Mutations in an antibody Fv directed at an ASCH domain protein

The target was an ASCH domain-containing protein from Parachlamydia acanthamoebae. Its site comprised strands, helices and connecting loops bearing aromatic, aliphatic and charged side chains. All structures and changes in binding described here were predicted, and none was measured.

Target: MLDINVEDQFFKLIKQGKKTVEGRLAKSKFLNLAPGDCLRINNQLIVFVQRVDCYPFFRDMLFHEGLKNVLPGCASLDEGENIYYRFYSREDEKKFGVIAVKLKLE

Starting design: VH: QVQLVQSGAEVKKPGSSVKVSCKAFGGTFDYYIFSWVRQAPGQGLEWMGRIFAFSGYTNYAQKFQGRVTLIADKSTNTAYMELSSLRSEDTAVYYCAGYVGPNDDTLENIWGQGTMVTVSS VL: DIQMTQSPSSLSASVGDRVTITCRASQGIYYKLAWYQQKPEKAPKSLIYAVSNLQSGVPSRFSGSGSGTDFTLTISSLQPEDFATYYCQQNSPTSATFGGGTKVEIK

Predicted structure:
Amino acid sequence: MLDINVEDQFFKLIKQGKKTVEGRLAKSKFLNLAPGDCLRINNQLIVFVQRVDCYPFFRDMLFHEGLKNVLPGCASLDEGENIYYRFYSREDEKKFGVIAVKLKLE
Amino acid sequence: QVQLVQSGAEVKKPGSSVKVSCKAFGGTFDYYIFSWVRQAPGQGLEWMGRIFAFSGYTNYAQKFQGRVTLIADKSTNTAYMELSSLRSEDTAVYYCAGYVGPNDDTLENIWGQGTMVTVSS
Amino acid sequence: DIQMTQSPSSLSASVGDRVTITCRASQGIYYKLAWYQQKPEKAPKSLIYAVSNLQSGVPSRFSGSGSGTDFTLTISSLQPEDFATYYCQQNSPTSATFGGGTKVEIK
Repeated sequence: MLDINVEDQFFKLIKQGKKTVEGRLAKSKFLNLAPGDCLRINNQLIVFVQRVDCYPFFRDMLFHEGLKNVLPGCASLDEGENIYYRFYSREDEKKFGVIAVKLKLE
Repeated sequence: QVQLVQSGAEVKKPGSSVKVSCKAFGGTFDYYIFSWVRQAPGQGLEWMGRIFAFSGYTNYAQKFQGRVTLIADKSTNTAYMELSSLRSEDTAVYYCAGYVGPNDDTLENIWGQGTMVTVSS
Repeated sequence: DIQMTQSPSSLSASVGDRVTITCRASQGIYYKLAWYQQKPEKAPKSLIYAVSNLQSGVPSRFSGSGSGTDFTLTISSLQPEDFATYYCQQNSPTSATFGGGTKVEIK
């Protein structure tokens, strides 16, 4: 069981089934995620990992996973990329790369 | 339906270069992530590198760093692998493989037919 | 680069046998681990993606498992068409590497 925190607006979208992909830097506790593993989000919601994919940049992740699946309501790849850079540095992105986690609600 | 078609067999001299093409049919070219894999006669599969068609970003295996160049050309829907300073141990079948997904729900790992490159004097 | 150590390098088996092939990664892998089947003079064929998910059209006798650094491909009841060489592959942000392969031969 891996515990993660997600900003409230995105957490609501996960609960609604609209946000199906969670993006993170490919480091630390995310290194061993596998299909079937459990995530506990905001100490409230348990979801399962359906699949995990890696990308060099958040922009590649947003493109390949689909902007609407990662950031529902986001208007462009530029906007989506900027959202991620509020949480992560470009230096860390280059160093670690990006992991996309496809979520499955029970 | 997606398909990868590679260029024909080549015979090269030591010290020269080879450029193998991999033309993609079907799907949107930017969704391809191309890997290049070689297999020497009687040997296992050896990953050489990959290129993300969308960004042009490349990863190379350490063994090939400095000798391999990968290109993705959207204008011709073709990926290329160029290997320089050829030696006899570079004799192998060279495969391109494309990962097309997940946004198109294909999640397919598609292989080209392979290209034999023979390096001999 | 992440190293993949695959064992055994070869094995002999009979139709109906349970076959187990293992891969060990030099460090934890958090991306897809895949298994490929290759028959002589053919391109590899994808069997399993993301550790345990069968590709479309792959028989249910094939299964994959594992986590962290240790992964297993199992063939529950070997069939004549399963005599081939099998490879694992890891795919990280910085590299994608194959194991050395396991040749499954008819006894």

Numbering is sequential along each chain. Binder residues are marked VH or VL; unmarked residues are the target's.

Variant 1. VH S55Y, P102M and N103Q were applied to the starting design. VH Ser55 had hydrogen-bonded to Asp60, VH Pro102 had contacted Arg51, His64 and Glu65, and VH Asn103 had formed a backbone hydrogen bond with His64. The variant ranked far lower. No reliable complex emerged, leaving the cause unresolved.

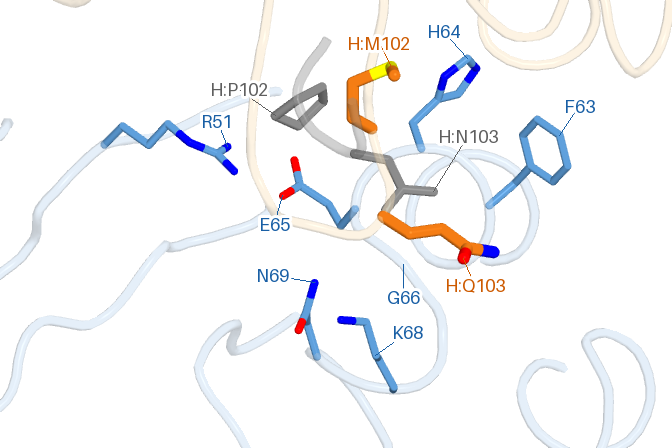
VH N103Q and P102M near Arg51, His64 and Glu65, with old side chains gray, new ones orange and target residues blue. Dashes in these pictures mark polar contacts in a single prediction; the discussion ignores those that don't recur across predictions.

Variant 2. VH Y57W accompanied VL Y31F and K32P. VH Tyr57 had rested on Pro56 and Phe57, VL Tyr31 had touched Ala26, Cys54 and Ile99, and VL Lys32 had formed a salt bridge with Asp53. The modelled interface deteriorated. VH Trp57 kept the same partners and VL Phe31 met Phe30, Leu31, Val52 and Ile99, but VL Pro32 only grazed the target, perhaps offering too little in place of the salt bridge.

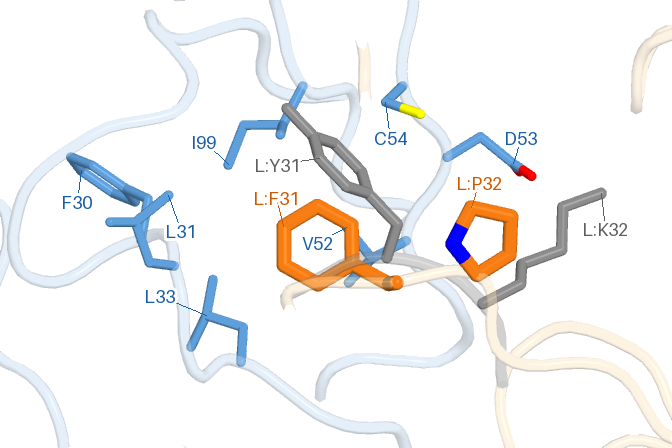
VL Y31F and K32P near Leu31, Val52 and Asp53.

Variant 3. VH D30L and Y57F were combined with VL K32W, replacing residues that had contacted Phe63, Pro56 with Phe57, and Asp53, respectively. The calculation favored this variant, which became the best design so far. The pose shifted, and VL Trp32 lay against Val52, Cys54 and Ile99 while hydrogen-bonding to the Leu31 backbone. Both VH replacements kept their partners. Added nonpolar packing, including leucine in place of a charge beside Phe63, may have outweighed the lost salt bridge.

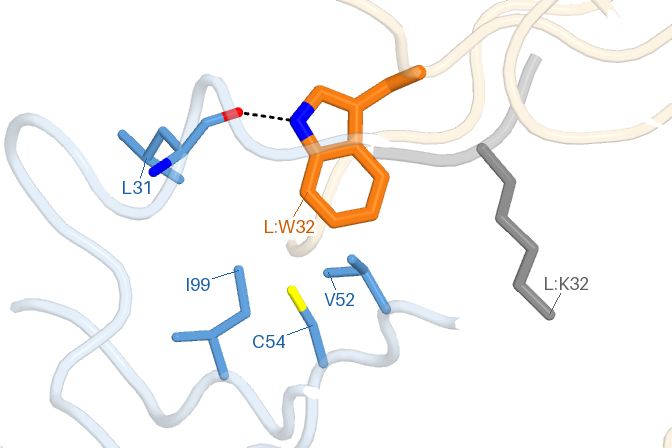
VL K32W near Leu31, Val52, Cys54 and Ile99, with the earlier binder superposed on the new pose.

Variant 4. The mutations were VH S55K, G101R and N103H. VH Ser55 had bonded to Asp60, VH Gly101 had lacked a stable contact, and VH Asn103 had bonded to the backbones of Phe63 and His64. The result ranked far worse, with no dependable binding pose. Positive charges introduced near Arg51 and Arg59 may have been poorly tolerated.

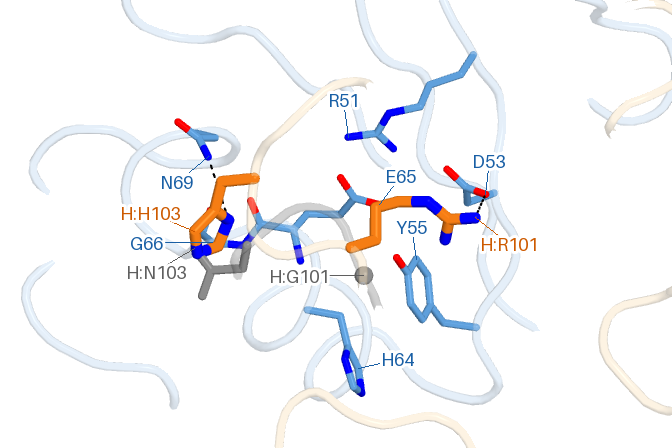
VH N103H and G101R near Arg51, Asp53 and His64.

Variant 5. VH Y31H, F57S, G101S and N103H altered, in order, a contact with Phe63, a ring lying on Pro56 and Phe57, a free glycine, and the asparagine bonded to the target backbone. The modelled interface deteriorated sharply. VH His31 and Ser57 kept their partners and VH Ser101 brushed His64, but VH His103 disengaged. The lost hydrogen bonds and the smaller surface at VH 57 were plausible causes.

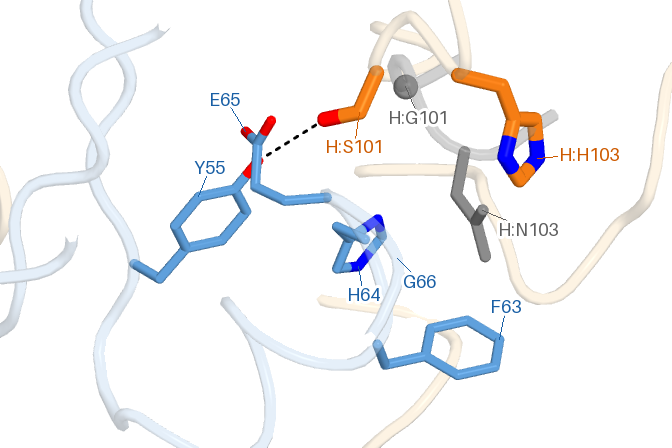
VH N103H and G101S near Phe63, His64 and Glu65.

Variant 6. VH N103S was joined by VL Y31H and T94F. VH Asn103 had held the Phe63 and His64 backbones, VL Tyr31 had touched Asn32 and Ala34, and VL Thr94 had made no lasting contact. This combination ranked higher and was carried forward. VL His31 hydrogen-bonded to the Leu33 backbone and VL Phe94 reached Phe96, whereas VH Ser103 touched the target only lightly. The new bond and aromatic pairing probably compensated for the asparagine.

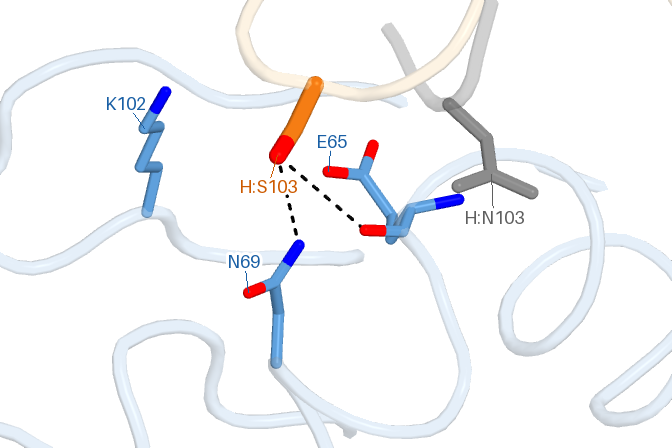
VH N103S near Glu65, Asn69 and Lys102, with the earlier binder superposed on the new pose.

Variant 7. VH Y31H, I33V, F54Y and G101L were introduced. VH Tyr31 had contacted Phe63 and His64, VH Ile33 had touched His64, VH Phe54 had lain against Arg59, Asp60, Phe63 and Leu77, and VH Gly101 had grazed His64. The modelled interface improved, making this the best design so far. VH His31 hydrogen-bonded to His64, VH Tyr54 to Arg59 and VH Ser103 to Asp53. VH Leu101 settled against Asp53, Tyr55 and His64, while VH Val33 lost contact. Added packing and polar bonds likely acted together; VH Y31H had also appeared in the disfavored variant 5.

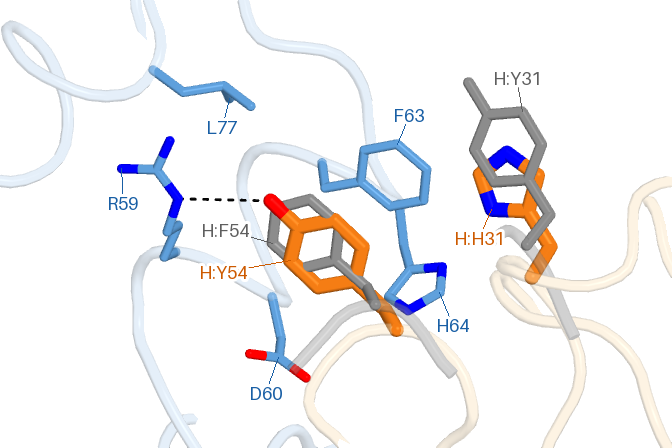
VH F54Y and Y31H near Arg59, Asp60, Phe63 and His64.

Variant 8. VH L30M, Y54N and D104S replaced residues that had touched Phe63, the Arg59 helix and Arg51, respectively. The calculation strongly disfavored them. In a shifted pose, VH Met30 and Asn54 made only glancing contacts, VH Ser104 made no stable one, and the VH Ser55 bond to Asp60 disappeared. Removing the tyrosine ring may have loosened the hold on the helix.

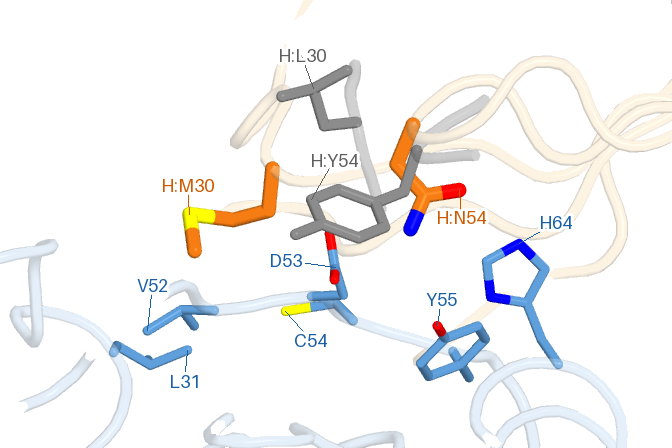
VH Y54N and L30M near Cys54, Tyr55 and His64, with the earlier binder superposed on the new pose.

Variant 9. VH S55F, L101I, S103D and D104E were tested together. The two serines had bonded to Asp60 and Asp53, VH Leu101 had contacted Asp53, Tyr55 and His64, and VH Asp104 had touched Arg51. The variant ranked far lower and could not be placed confidently. Phenylalanine cannot supply the serine hydroxyl, and VH Asp103 might have repelled Asp53.

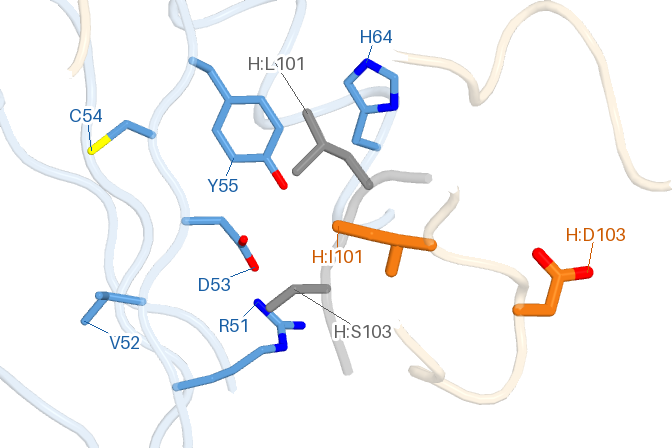
VH L101I and S103D near Asp53, Tyr55 and His64, with the variant superposed on the earlier pose.

Variant 10. VH L30T, H31F and S55H changed the leucine on Phe63 and the residues bonded to His64 and Asp60. A large deterioration of the modelled interface followed. All the replacements still touched the target, but both hydrogen bonds were gone, suggesting that contact alone was insufficient here.

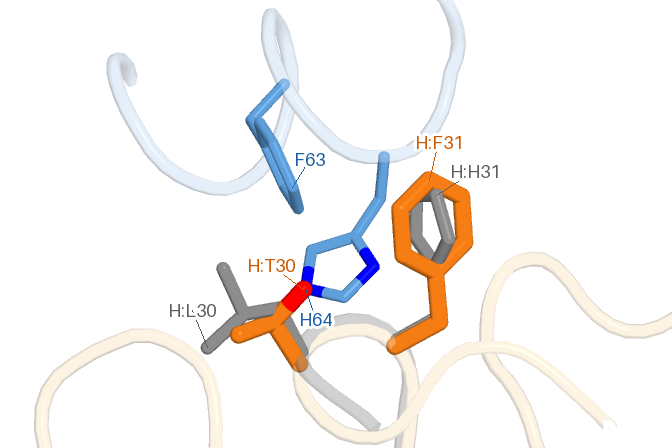
VH H31F and L30T near Phe63 and His64.

Variant 11. VH Y54H and L101N were paired with VL Y30S. VH Tyr54 had bonded to Arg59, VH Leu101 had lain beside Tyr55 and His64, and VL Tyr30 had covered Leu31 and Asn32. The variant ranked far worse, and no credible pose was obtained. Each mutation removed nonpolar surface, a possible explanation.

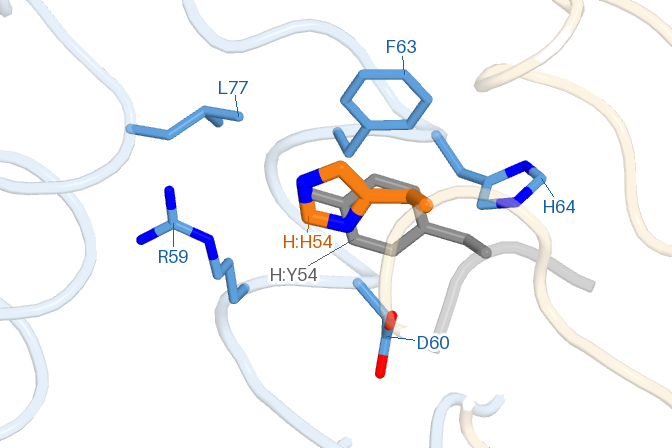
VH Y54H near Arg59, Asp60 and Phe63.

Variant 12. VH S55T and D104S and VL Y30N replaced residues contacting Phe57 with Asp60, Arg51, and Leu31 with Asn32, respectively. The calculation disfavored the set. VH Thr55 preserved the Asp60 bond, and VH Ser104 stayed on Arg51 while adding a backbone bond to Asp53. VL Asn30 scarcely reached its partners, so the missing ring was a likely contributor.

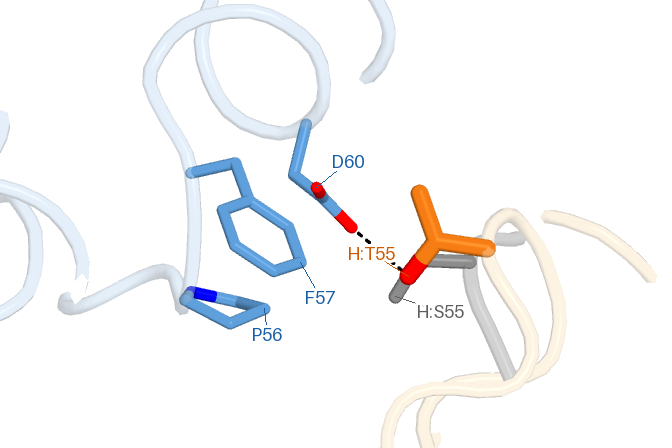
VH S55T near Pro56, Phe57 and Asp60.

Variant 13. VH H31F, Y54F, L101A and S103D altered the residues bonded to His64, Arg59 and Asp53, along with the leucine beside Tyr55. The design ranked much lower. Those bonds vanished, VH Ala101 retained only His64, and VH Pro102 lost its contacts. A new salt bridge from VH Asp105 to Lys102 apparently could not compensate.

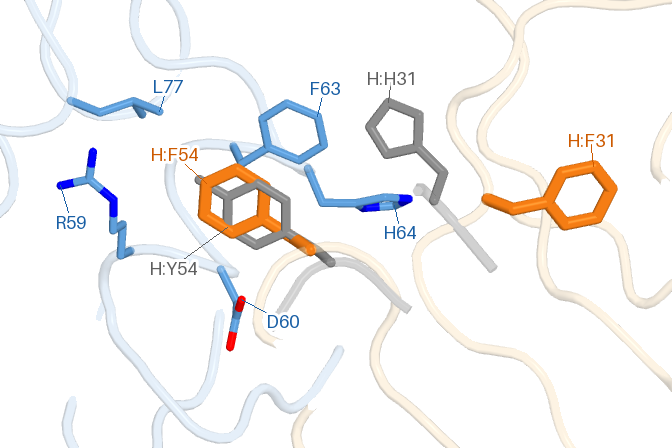
VH Y54F and H31F near Arg59, Phe63 and His64.

Variant 14. VH L101H and P102V came with VL W32I. The VH pair had spanned Arg51, Asp53, Tyr55, His64 and Glu65, and VL Trp32 had bonded to the Leu31 backbone. The modelled interface deteriorated. The pose moved, VH His101 kept only His64, and VH Val102 disengaged. VL Ile32 still contacted Val52 and Cys54 but lacked the indole's hydrogen-bond donor. Poorer fit in both loops was the likely cause.

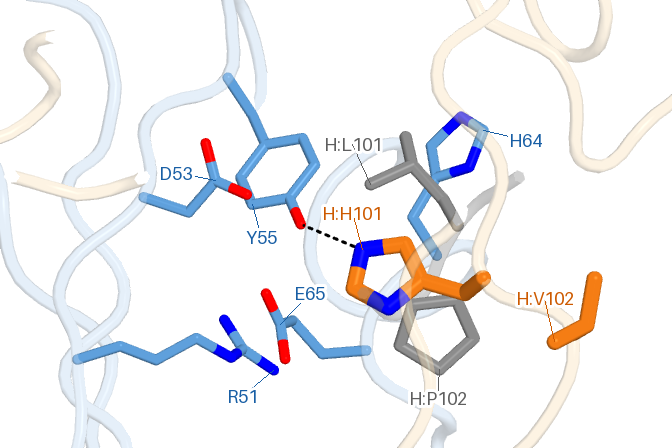
VH L101H and P102V near Arg51, Tyr55 and His64, with the earlier binder superposed on the new pose.

Variant 15. VH S55K and L101I were combined with VL P93V. VH Ser55 had bonded to Asp60, VH Leu101 had touched Asp53, Tyr55 and His64, and VL Pro93 had contacted Leu31 and Cys54. The variant ranked worse. VH Lys55 sat near Arg59, and VH Tyr54 lost its hold on that arginine, consistent with charge repulsion. VH Ile101 no longer reached Asp53, while VL Val93 exchanged Leu31 for Tyr55.

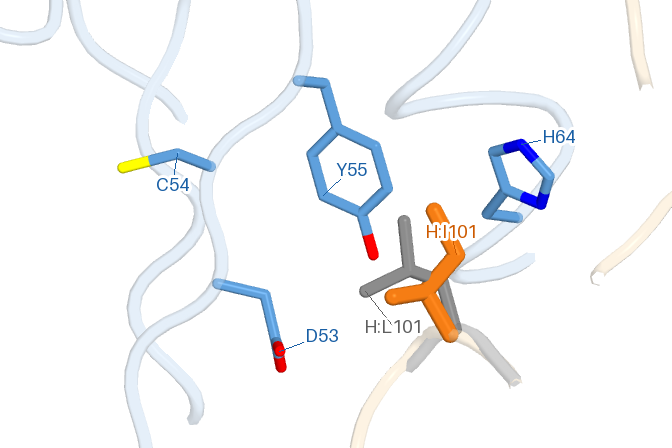
VH L101I near Asp53, Tyr55 and His64.

Variant 7 was the best overall, ranking far above the start with a confidently predicted interface. It carried VH D30L, Y31H, I33V, F54Y, Y57F, G101L and N103S, and VL Y31H, K32W and T94F.

Final design: VH: QVQLVQSGAEVKKPGSSVKVSCKAFGGTFLHYVFSWVRQAPGQGLEWMGRIFAYSGFTNYAQKFQGRVTLIADKSTNTAYMELSSLRSEDTAVYYCAGYVLPSDDTLENIWGQGTMVTVSS VL: DIQMTQSPSSLSASVGDRVTITCRASQGIYHWLAWYQQKPEKAPKSLIYAVSNLQSGVPSRFSGSGSGTDFTLTISSLQPEDFATYYCQQNSPFSATFGGGTKVEIK

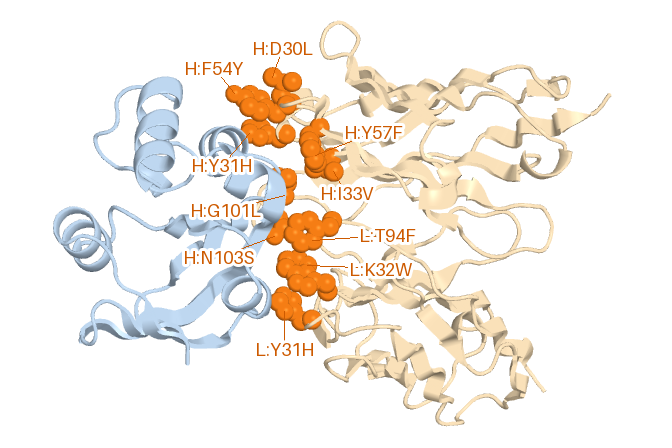
The final complex, with the target pale blue, the binder pale orange and side chains differing from the start as orange spheres.

Because mutations were always grouped, individual preferences remained inferences. The predictions favored nonpolar packing supported by well-placed hydrogen bonds. Around Arg59 to His64, this meant leucine at VH 30, histidine at VH 31, tyrosine at VH 54 and a small hydroxyl at VH 55, with a ring at VH 57 against Pro56 and Phe57. Along Arg51 to Tyr55, it meant leucine, proline and serine at VH 101 to 103. From the light chain, it meant rings at VL 30 and 94, against Leu31 and Phe96, and hydrogen-bonding rings at VL 31 and 32, directed at the target backbone. The calculation disfavored designs with bulky or positive residues at VH 55, aspartate at VH 103, phenylalanine at VH 31, replacements for VH Leu101 or Pro102, or smaller side chains at VH 54 and VL 30.